Nanobody replacements against an acyl-CoA thioesterase

A histidine on a helix, near a beta strand with backbone available for pairing, was the landmark of this site. The target was an acyl-CoA thioesterase from the FCB group of bacteria, possibly a single domain of it. All structures were models, and every effect on binding was predicted from them rather than measured.

Target sequence: MLMPKDTNGHGTIFGGVILSHLDIAGAVEARKHTTHRVVTVAIDKVEFIAPVEVGDLVSYYTKTERVGNSSVTVAIDVEAERADGTGTARVTLARAVYVAVDSRGNSVSL

Starting nanobody: QVQLQESGGGLVQAGGSLRLSCAASGSISKILEMDWDRQAPGKQRELVATISEDGETNYADSVKGRFTISRDNAKNTVYLQMNSLKPEDTAVYYCNALFIYSPSLSVLYWGQGTQVTVSS

In silico complex, binder last:
Amino acid sequence: MLMPKDTNGHGTIFGGVILSHLDIAGAVEARKHTTHRVVTVAIDKVEFIAPVEVGDLVSYYTKTERVGNSSVTVAIDVEAERADGTGTARVTLARAVYVAVDSRGNSVSL
Amino acid sequence: QVQLQESGGGLVQAGGSLRLSCAASGSISKILEMDWDRQAPGKQRELVATISEDGETNYADSVKGRFTISRDNAKNTVYLQMNSLKPEDTAVYYCNALFIYSPSLSVLYWGQGTQVTVSS
């Protein structure tokens, strides 16, 4: 994951919160492909393009990019609709990898 | 649609307690996670506590042991029990909820915030 200061610097206040939420949203997409519990093994190329401001409606659009034997790769597009009605901004694009696991945490087939 | 309504804020002496409430209107089965954030004047917004749909909780180090997040599914309400309050806990507290519309679309909703003021 890129540190906020490394790319554009804005969004730092909410960076960790947005990451947590996009991870959760990605897991929901991944669970379309399995009844097992999933765990996050990677979140890649997270660059914060625009900040999230107080009152914004933040949407997490997810799309399955790849289905492996035990893994699902999900693209997550994060948008903020401004509370003042001035429009939407893309907050970030991320890719996350989830793995299906059994009760002991070992990977299993989807 | 989802609306969040916070309540329970106010003025309290240091060492005291408050219980914040956040009532969600809508189906509880569509809420993946509920969080409490706070923002003090001139400071960055910080995550205070989270509770997932299966009841798993997490806390910021600054409030761990003093604050408890809980969920009442019958009332579609999330609570923040704040004990041993300190002046540095003074902030506007915001409830937010990560809401699922479909497996491919989740949306974050924010409440309007409730002021907590802790006097010494």
């Amino acid at each position: 994951m890129l540190m906020p200061k490394d790319t554009n610097g804005h969004g730092t206040i909410f960076g960790g919160v947005i990451l947590s939420h996009l991870d959760i949203a990605g897991a929901v997409e991944a669970r379309k492909h399995t009844t097992h519990r999933v765990v996050t093994v990677a979140i890649d190329k997270v660059e914060f393009i625009a900040p999230v401001e107080v009152g914004d409606l933040v949407s997490y659009y997810t799309k399955t990019e790849r289905v492996g034997n035990s893994s699902v790769t999900v693209a997550i597009d994060v948008e903020a609709e401004r509370a003042d009605g001035t429009g939407t901004a893309r907050v970030t694009l991320a890719r996350a990898v989830y793995v299906a696991v059994d009760s002991r945490g070992n990977s299993v087939s989807l | 649609q989802v609306q969040l309504q916070e309540s329970g804020g106010g003025l309290v002496q240091a060492g005291g307690s408050l219980r914040l409430s956040c009532a969600a209107s809508g189906s509880i089965s569509k809420i993946l996670e509920m969080d409490w954030d706070r923002q003090a004047p001139g400071k960055q917004r910080e995550l205070v506590a989270t509770i997932s749909e299966d009841g798993e909780t997490n806390y910021a180090d600054s409030v761990k042991g003093r604050f408890t997040i809980s969920r009442d599914n019958a009332k579609n309400t999330v609570y923040l029990q704040m004990n041993s309050l300190k002046p540095e806990d003074t902030a506007v507290y915001y409830c937010n909820a990560l809401f699922i519309y479909s497996p491919s679309l989740s949306v974050l909703y924010w409440g309007q915030g409730t002021q907590v003021t802790v006097s010494s």

Numbering ran sequentially along each chain, without an antibody scheme. In the starting model, the binder's CDR3 paired with the target strand from Val58 to Thr62, while CDR1 and CDR3 side chains met the helix bearing target His21, Ile24 and Val28. Each round made replacements in the baseline, the best design up to that point.

Round 1. Given p.Leu32Arg, p.Ile100Ala and p.Leu108Trp, the binder was predicted to bind worse. No reliable pose emerged. Leu32 in CDR1 and Ile100 in CDR3 had covered target Val28, with Leu32 also on target Ile24, and Leu108 had rested against target His21. Charge, lost bulk or crowding could each have disturbed this largely nonpolar packing.

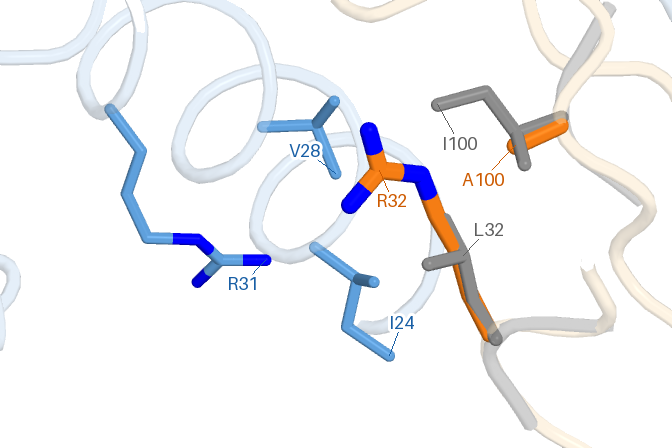
p.Leu32Arg and p.Ile100Ala laid onto the baseline pose near target Ile24, Val28 and Arg31, with old side chains gray, new ones orange and target residues blue. Throughout, dashed lines are the polar contacts of just the one model drawn; only those that persist from model to model count as bonds in the text.

Round 2. The predicted effect of p.Leu32His, p.Glu33His and p.Leu105Asp was weaker binding. The complex could not be modelled with confidence. Leu32 and Glu33 had lain against target Ile24, and Leu105 in CDR3 against target Tyr61. Histidine and especially aspartate were plausibly poor substitutes for leucine on such surfaces.

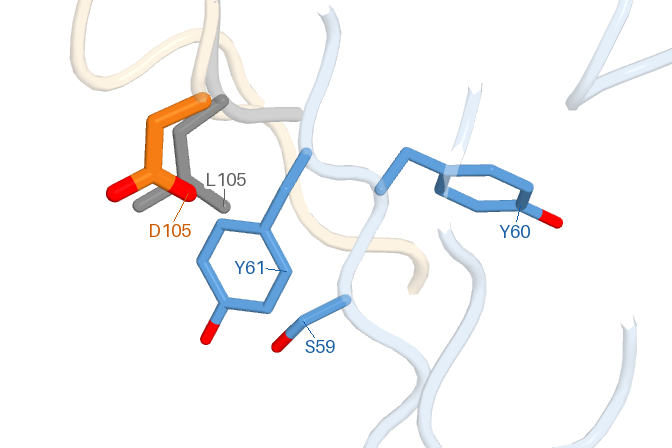
p.Leu105Asp beside target Ser59, Tyr60 and Tyr61.

Round 3. Evaluated p.Leu98Val, p.Ile100Leu and p.Tyr109Asp, all in CDR3. This binder was predicted to bind more weakly than the baseline, and its placement was uncertain. Leu98 had nestled among target His21, Ile24 and Tyr60, which valine might have struggled to reach. Aspartate also put a charge where Tyr109 had covered target Leu57.

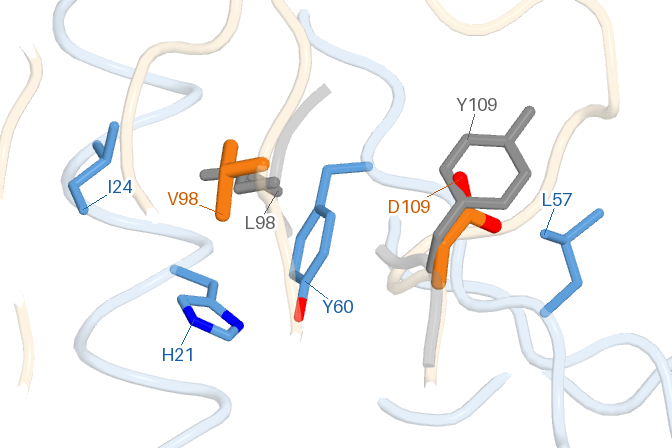
p.Leu98Val and p.Tyr109Asp laid onto the baseline pose near target His21, Ile24, Leu57 and Tyr60.

Round 4. The sequence containing p.Asp35Leu, p.Leu98Tyr and p.Ser104Pro was predicted to bind more loosely. It found no dependable pose. Leucine could not repeat the hydrogen bond from Asp35 to target His21. Proline lacked both the hydroxyl and the backbone NH of Ser104, which had bonded to target Glu29 and Thr62. The tyrosine's own effect stayed unknown.

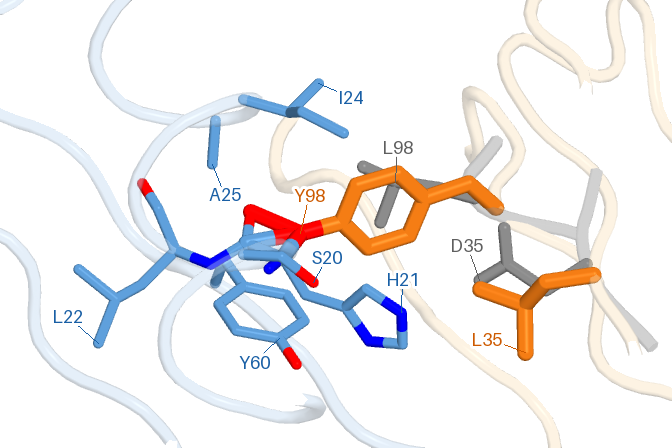
p.Leu98Tyr and p.Asp35Leu near target His21, Ile24 and Tyr60.

Round 5. With p.Leu98Tyr and p.Ser106Arg, the binder was expected to bind worse. The model did not settle on a pose. Ser106 had paired with target Tyr60 through its backbone, and a long arginine may have fitted badly there. Alternatively, the hydroxyl of Tyr98 may have lacked room or a partner.

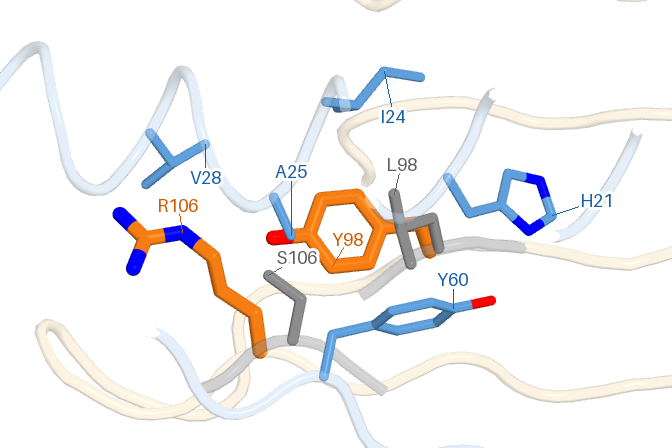
p.Ser106Arg and p.Leu98Tyr laid onto the baseline pose near target His21, Ala25, Val28 and Tyr60.

Round 6. The predicted effect of p.Ser104Arg and p.Val107Pro was weaker binding. No trustworthy complex resulted. Val107 had lain over target Leu57 and Ser59, within the paired stretch of CDR3, where proline could have distorted the strand. Arginine replaced a small hydrogen-bonding residue close to the like-charged target Lys32.

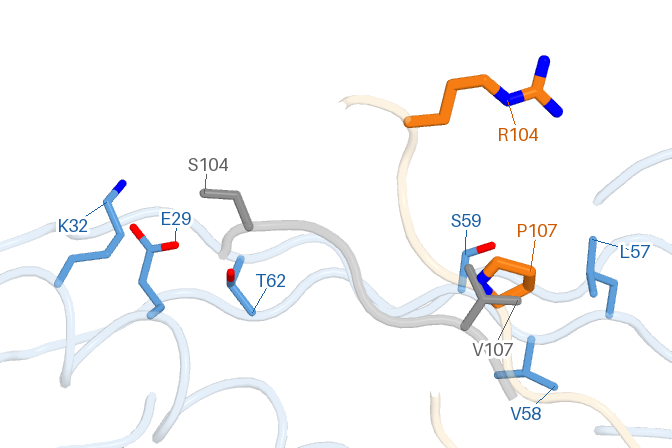
p.Ser104Arg and p.Val107Pro laid onto the baseline pose near target Glu29, Lys32, Leu57, Ser59 and Thr62.

Round 7. Evaluated p.Leu98Met, p.Ser104Thr and p.Ser106Asn. Computed binding was weaker than the baseline's, with the pose unresolved. Both serines had made backbone bonds to the target strand, and slightly larger side chains may have disturbed that fit. The old contacts offered no clear explanation for such mild changes.

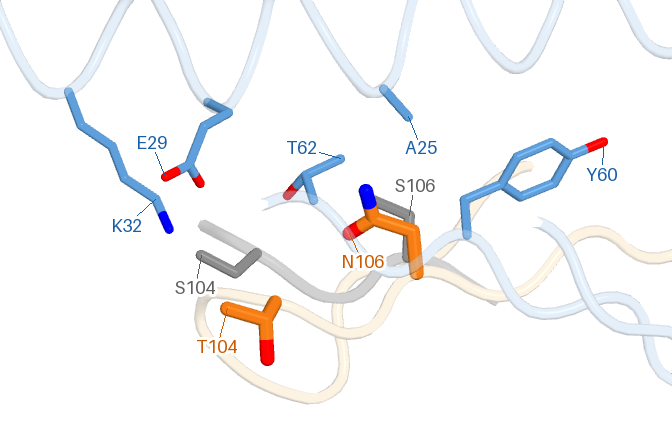
p.Ser104Thr and p.Ser106Asn near target Ala25, Glu29, Tyr60 and Thr62.

Round 8. The sequence containing p.Tyr59Pro and p.Leu98Phe was predicted to bind more tightly and became the baseline. Phe98 kept leucine's partners, target His21, Ile24 and Tyr60, and its ring perhaps filled that space more fully. Position 59 in CDR2 made no lasting contact either way, though its share could not be separated. Glu33 took over from Asp35 in bonding to target His21, and Pro103 and Ser104 gained hydrogen bonds to target Lys32.

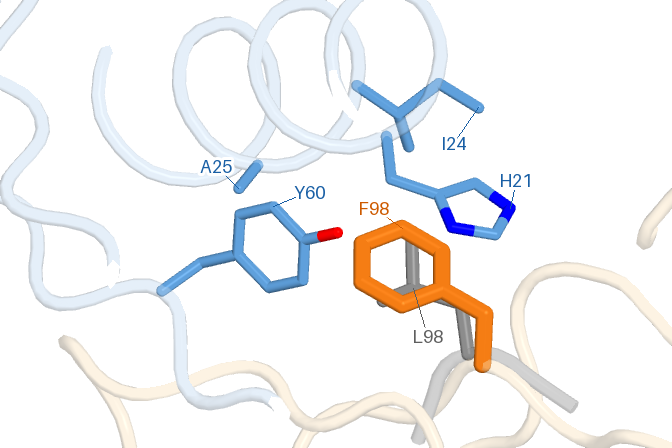
p.Leu98Phe among target His21, Ile24, Ala25 and Tyr60.

Round 9. Given p.Asn58Asp alone, the binder was predicted to bind better, and the replacement was kept. Neither residue at this CDR2 position touched the target consistently, so direct contact did not explain the gain. Elsewhere, binder Glu53 formed a salt bridge with target Arg31, while Ser104 lost its bond to target Glu29.

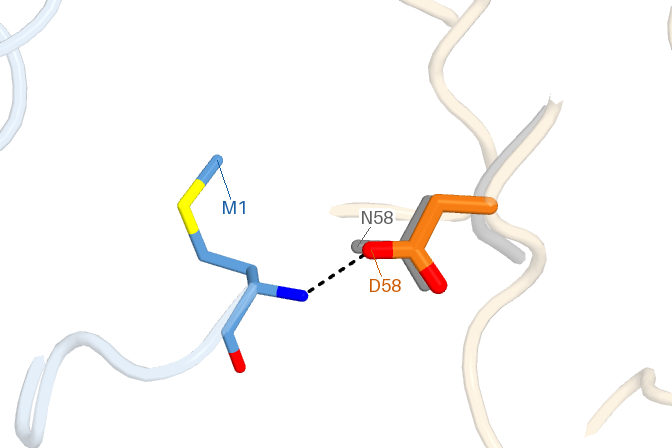
p.Asn58Asp near target Met1.

Round 10. The expected effect of p.Leu32Asn and p.Leu108His was much weaker binding. The binder could no longer be placed reliably. Leu32 had covered target Ile24 and Val28, and Leu108 had lain against target His21 and Val58. Making both more polar probably cost packing on helix and strand alike.

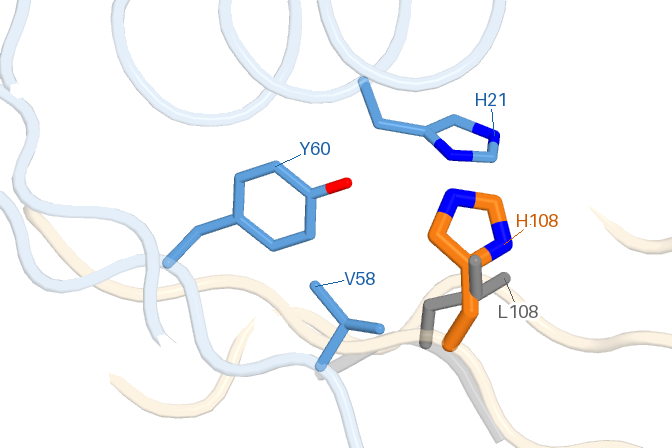
p.Leu108His laid onto the baseline pose near target His21, Val58 and Tyr60.

Round 11. Evaluated p.Ser106Ala, p.Val107Arg and p.Leu108Tyr. This binder was predicted to bind more strongly than the baseline and replaced it. Backbone pairing with target Tyr60 and Val58 survived, and Tyr108 stayed against target His21. Where valine had covered target Leu57, Arg107 also reached and hydrogen-bonded to target Ser59, as suited a long aliphatic chain with a polar tip. Framework Trp110 gained packing on target Val54, and Ser104 regained target Glu29.

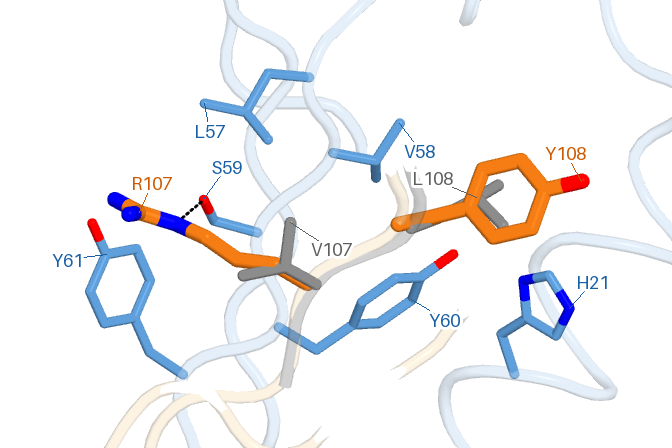
p.Leu108Tyr and p.Val107Arg beside target His21 and the strand from Leu57 to Tyr61.

Round 12. The sequence containing p.Arg107Ala was predicted to bind far more loosely. Alanine only grazed the target strand, giving up the packing on Leu57 and Ser59 and the hydrogen bond to Ser59. Framework Arg45 also left target Val54. As a lone replacement, it showed that this side chain mattered, probably by covering the strand's face.

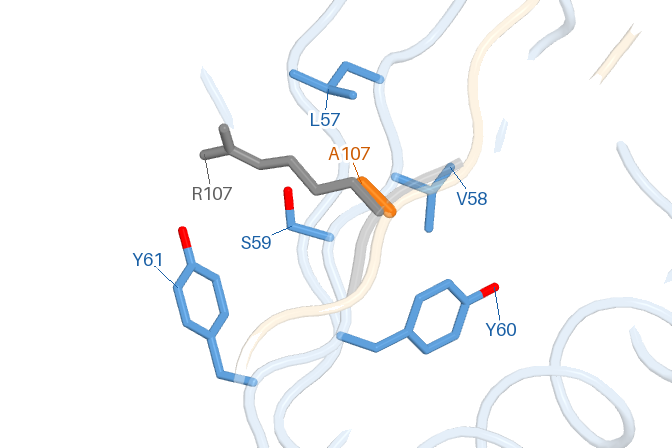
p.Arg107Ala over target Leu57 to Tyr61.

Round 13. With p.Pro103Ile, p.Leu105Ala and p.Tyr108His, the binder was expected to bind far worse. Ile103 kept the backbone bond to target Lys32, and His108 kept its partners, target His21 and Val58. Ala105 still met target Tyr61 but no longer Ser59, and Ser104 lost target Glu29. Smaller side chains may have thinned the packing, although the contacts changed little for so large a drop.

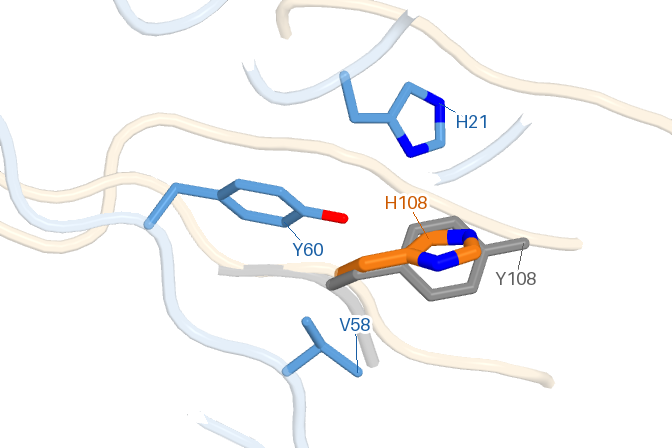
p.Tyr108His near target His21, Val58 and Tyr60.

Round 14. The predicted effect of p.Leu105Arg, p.Tyr108His and p.Tyr109Ser was much weaker binding. Ser109 scarcely reached target Leu57, which tyrosine had covered. Arg105 held target Tyr61, but both it and Arg107 lost packing on target Ser59, and Trp110 lost a hydrogen bond to the backbone of target Asp56. His108 kept its contacts, yet histidine here had now accompanied large losses repeatedly, though never alone.

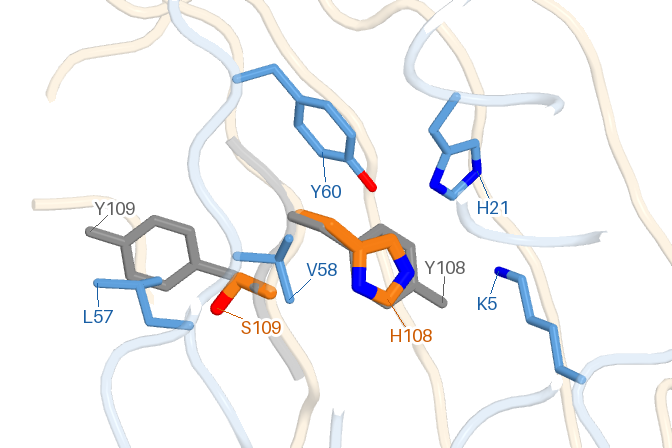
p.Tyr108His and p.Tyr109Ser near target Lys5, His21 and Leu57.

Round 15. Evaluated p.Glu33Leu, p.Ser104Asn and p.Arg107Tyr. Modelled binding was weaker than the baseline's. Leu33 gave up the hydrogen bond to target His21. Asn104 kept target Glu29 and the backbone pairing with Thr62, but lost target Lys32 and its other bond to Thr62. Tyr107 covered target Leu57 and Ser59 without bonding to the serine. Any of these polar losses could have contributed.

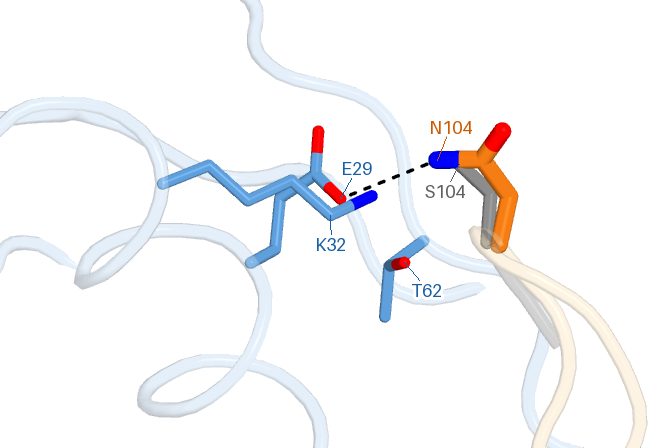
p.Ser104Asn near target Glu29, Lys32 and Thr62.

Round 16. The sequence containing p.Asp54Gly and p.Pro59Tyr, both in CDR2, was predicted to bind more loosely. Position 54 stayed without a stable contact, the restored Tyr59 only brushed target Leu2, and Asp58 gained packing on that leucine. The contacts did not explain the loss, though glycine might have loosened the loop.

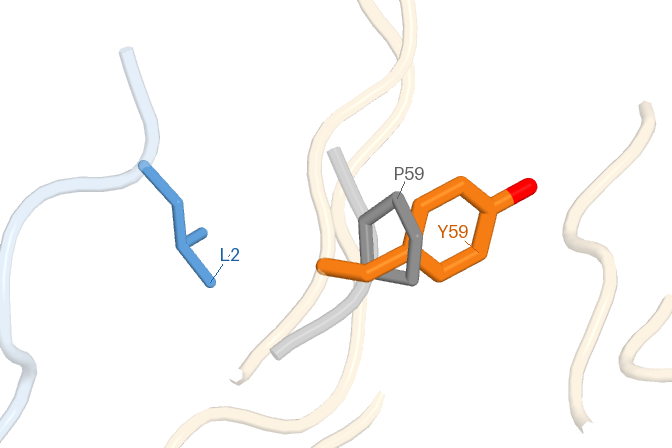
p.Pro59Tyr near target Leu2.

Round 17. Given p.Lys30Arg, p.Glu33Leu and p.Pro59Tyr, the binder was predicted to bind better and became the baseline. The new contacts were all marginal: Arg30 in CDR1 with target Val28, Leu33 with target His21 and Ile24, and Tyr59 with target Leu2. The hydrogen bonds from Glu33 to target His21 and Ser104 to target Glu29 disappeared, so the contacts left the gain unexplained. Leu33 and Tyr59 had each appeared in a losing round, a reminder that a group's result need not apply to every member.

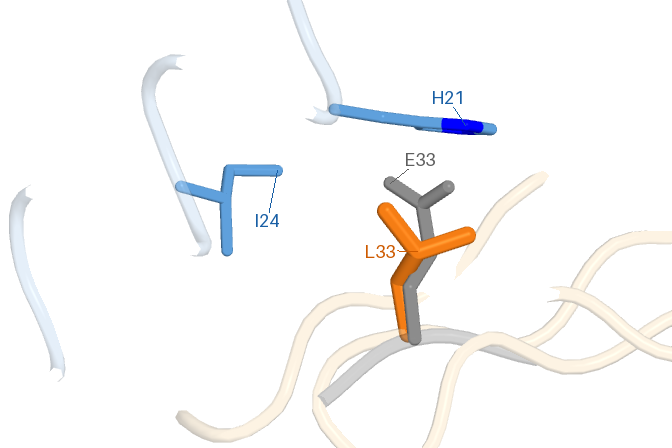
p.Glu33Leu near target His21 and Ile24.

Round 18. The computed effect of p.Asp58Asn, p.Leu105Ile and p.Tyr108Gln was much weaker binding. In this baseline, Asp58 had hydrogen-bonded to the backbone of target Met1 and Leu2, and Tyr108 to target Lys5. Both links vanished, and Ile105 lost target Ser59. The pose shifted, Leu32 left target Ile24 and Val28, and Asp35 lost a salt bridge to target Lys5. New bonds from Gln108 to target His21 and Tyr60, and added framework packing, evidently did not compensate.

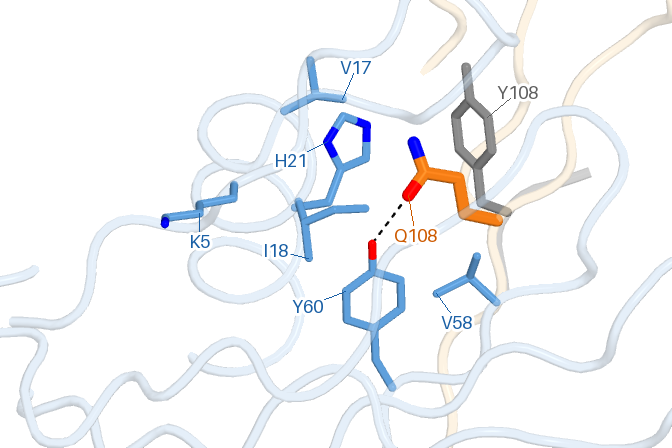
p.Tyr108Gln near target Lys5, His21, Val58 and Tyr60.

Round 19. Evaluated p.Ile100Val, p.Ser104Gly and p.Ala106Val. This binder was predicted to bind about as strongly as the baseline, which was retained. Val100 drew back from target Val28, and Gly104 kept only its backbone pairing with target Thr62. Both Gly104 and Pro103 lacked the earlier bonds to target Lys32. Val106 added packing on target Ala25, which may have offset those losses.

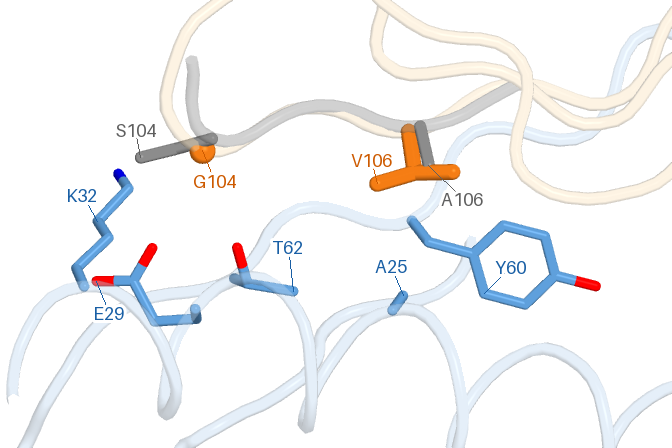
p.Ser104Gly and p.Ala106Val near target Ala25, Lys32, Tyr60 and Thr62.

The best design came from round 17. It carried p.Lys30Arg, p.Glu33Leu, p.Asn58Asp, p.Leu98Phe, p.Ser106Ala, p.Val107Arg and p.Leu108Tyr, with position 59 back at tyrosine. It was predicted to bind far better than the start, through a confidently modelled interface.

Final nanobody: QVQLQESGGGLVQAGGSLRLSCAASGSISRILLMDWDRQAPGKQRELVATISEDGETDYADSVKGRFTISRDNAKNTVYLQMNSLKPEDTAVYYCNAFFIYSPSLARYYWGQGTQVTVSS

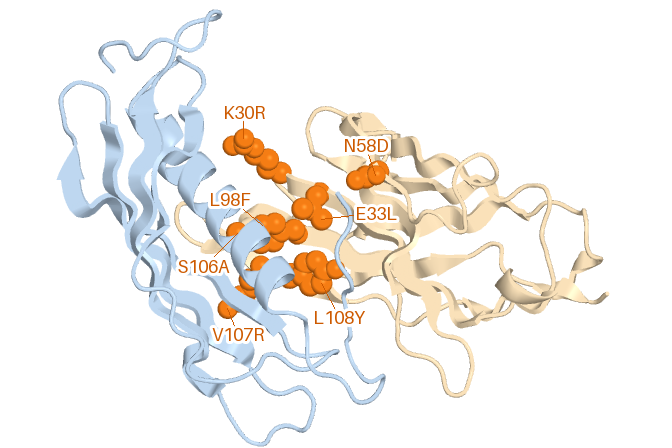
The final complex, with the target pale blue, the binder pale orange and side chains differing from the start as orange spheres.

The predictions favored a CDR3 that paired through binder positions 104, 106 and 108 with target Thr62, Tyr60 and Val58, using small residues at 104 and 106. The strand's face suited Leu105 on target Ser59 and Tyr61, Arg107 on target Leu57 and Ser59, and Tyr109 on target Leu57. The helix suited nonpolar or aromatic cover: Phe98 and Tyr108 at target His21, and Leu32 and Ile100 at target Val28. Toward the target's N terminus, the final model placed binder Asp58 against the backbone and Asp35 against Lys5.

Only Asp58 over asparagine and Arg107 over alanine were tested in isolation, so the other preferences were inferences from grouped replacements. On that evidence, the predictions favored avoiding polar residues at binder position 32, histidine or glutamine at 108, proline at 104 or 107, and short side chains at 105, 107 and 109.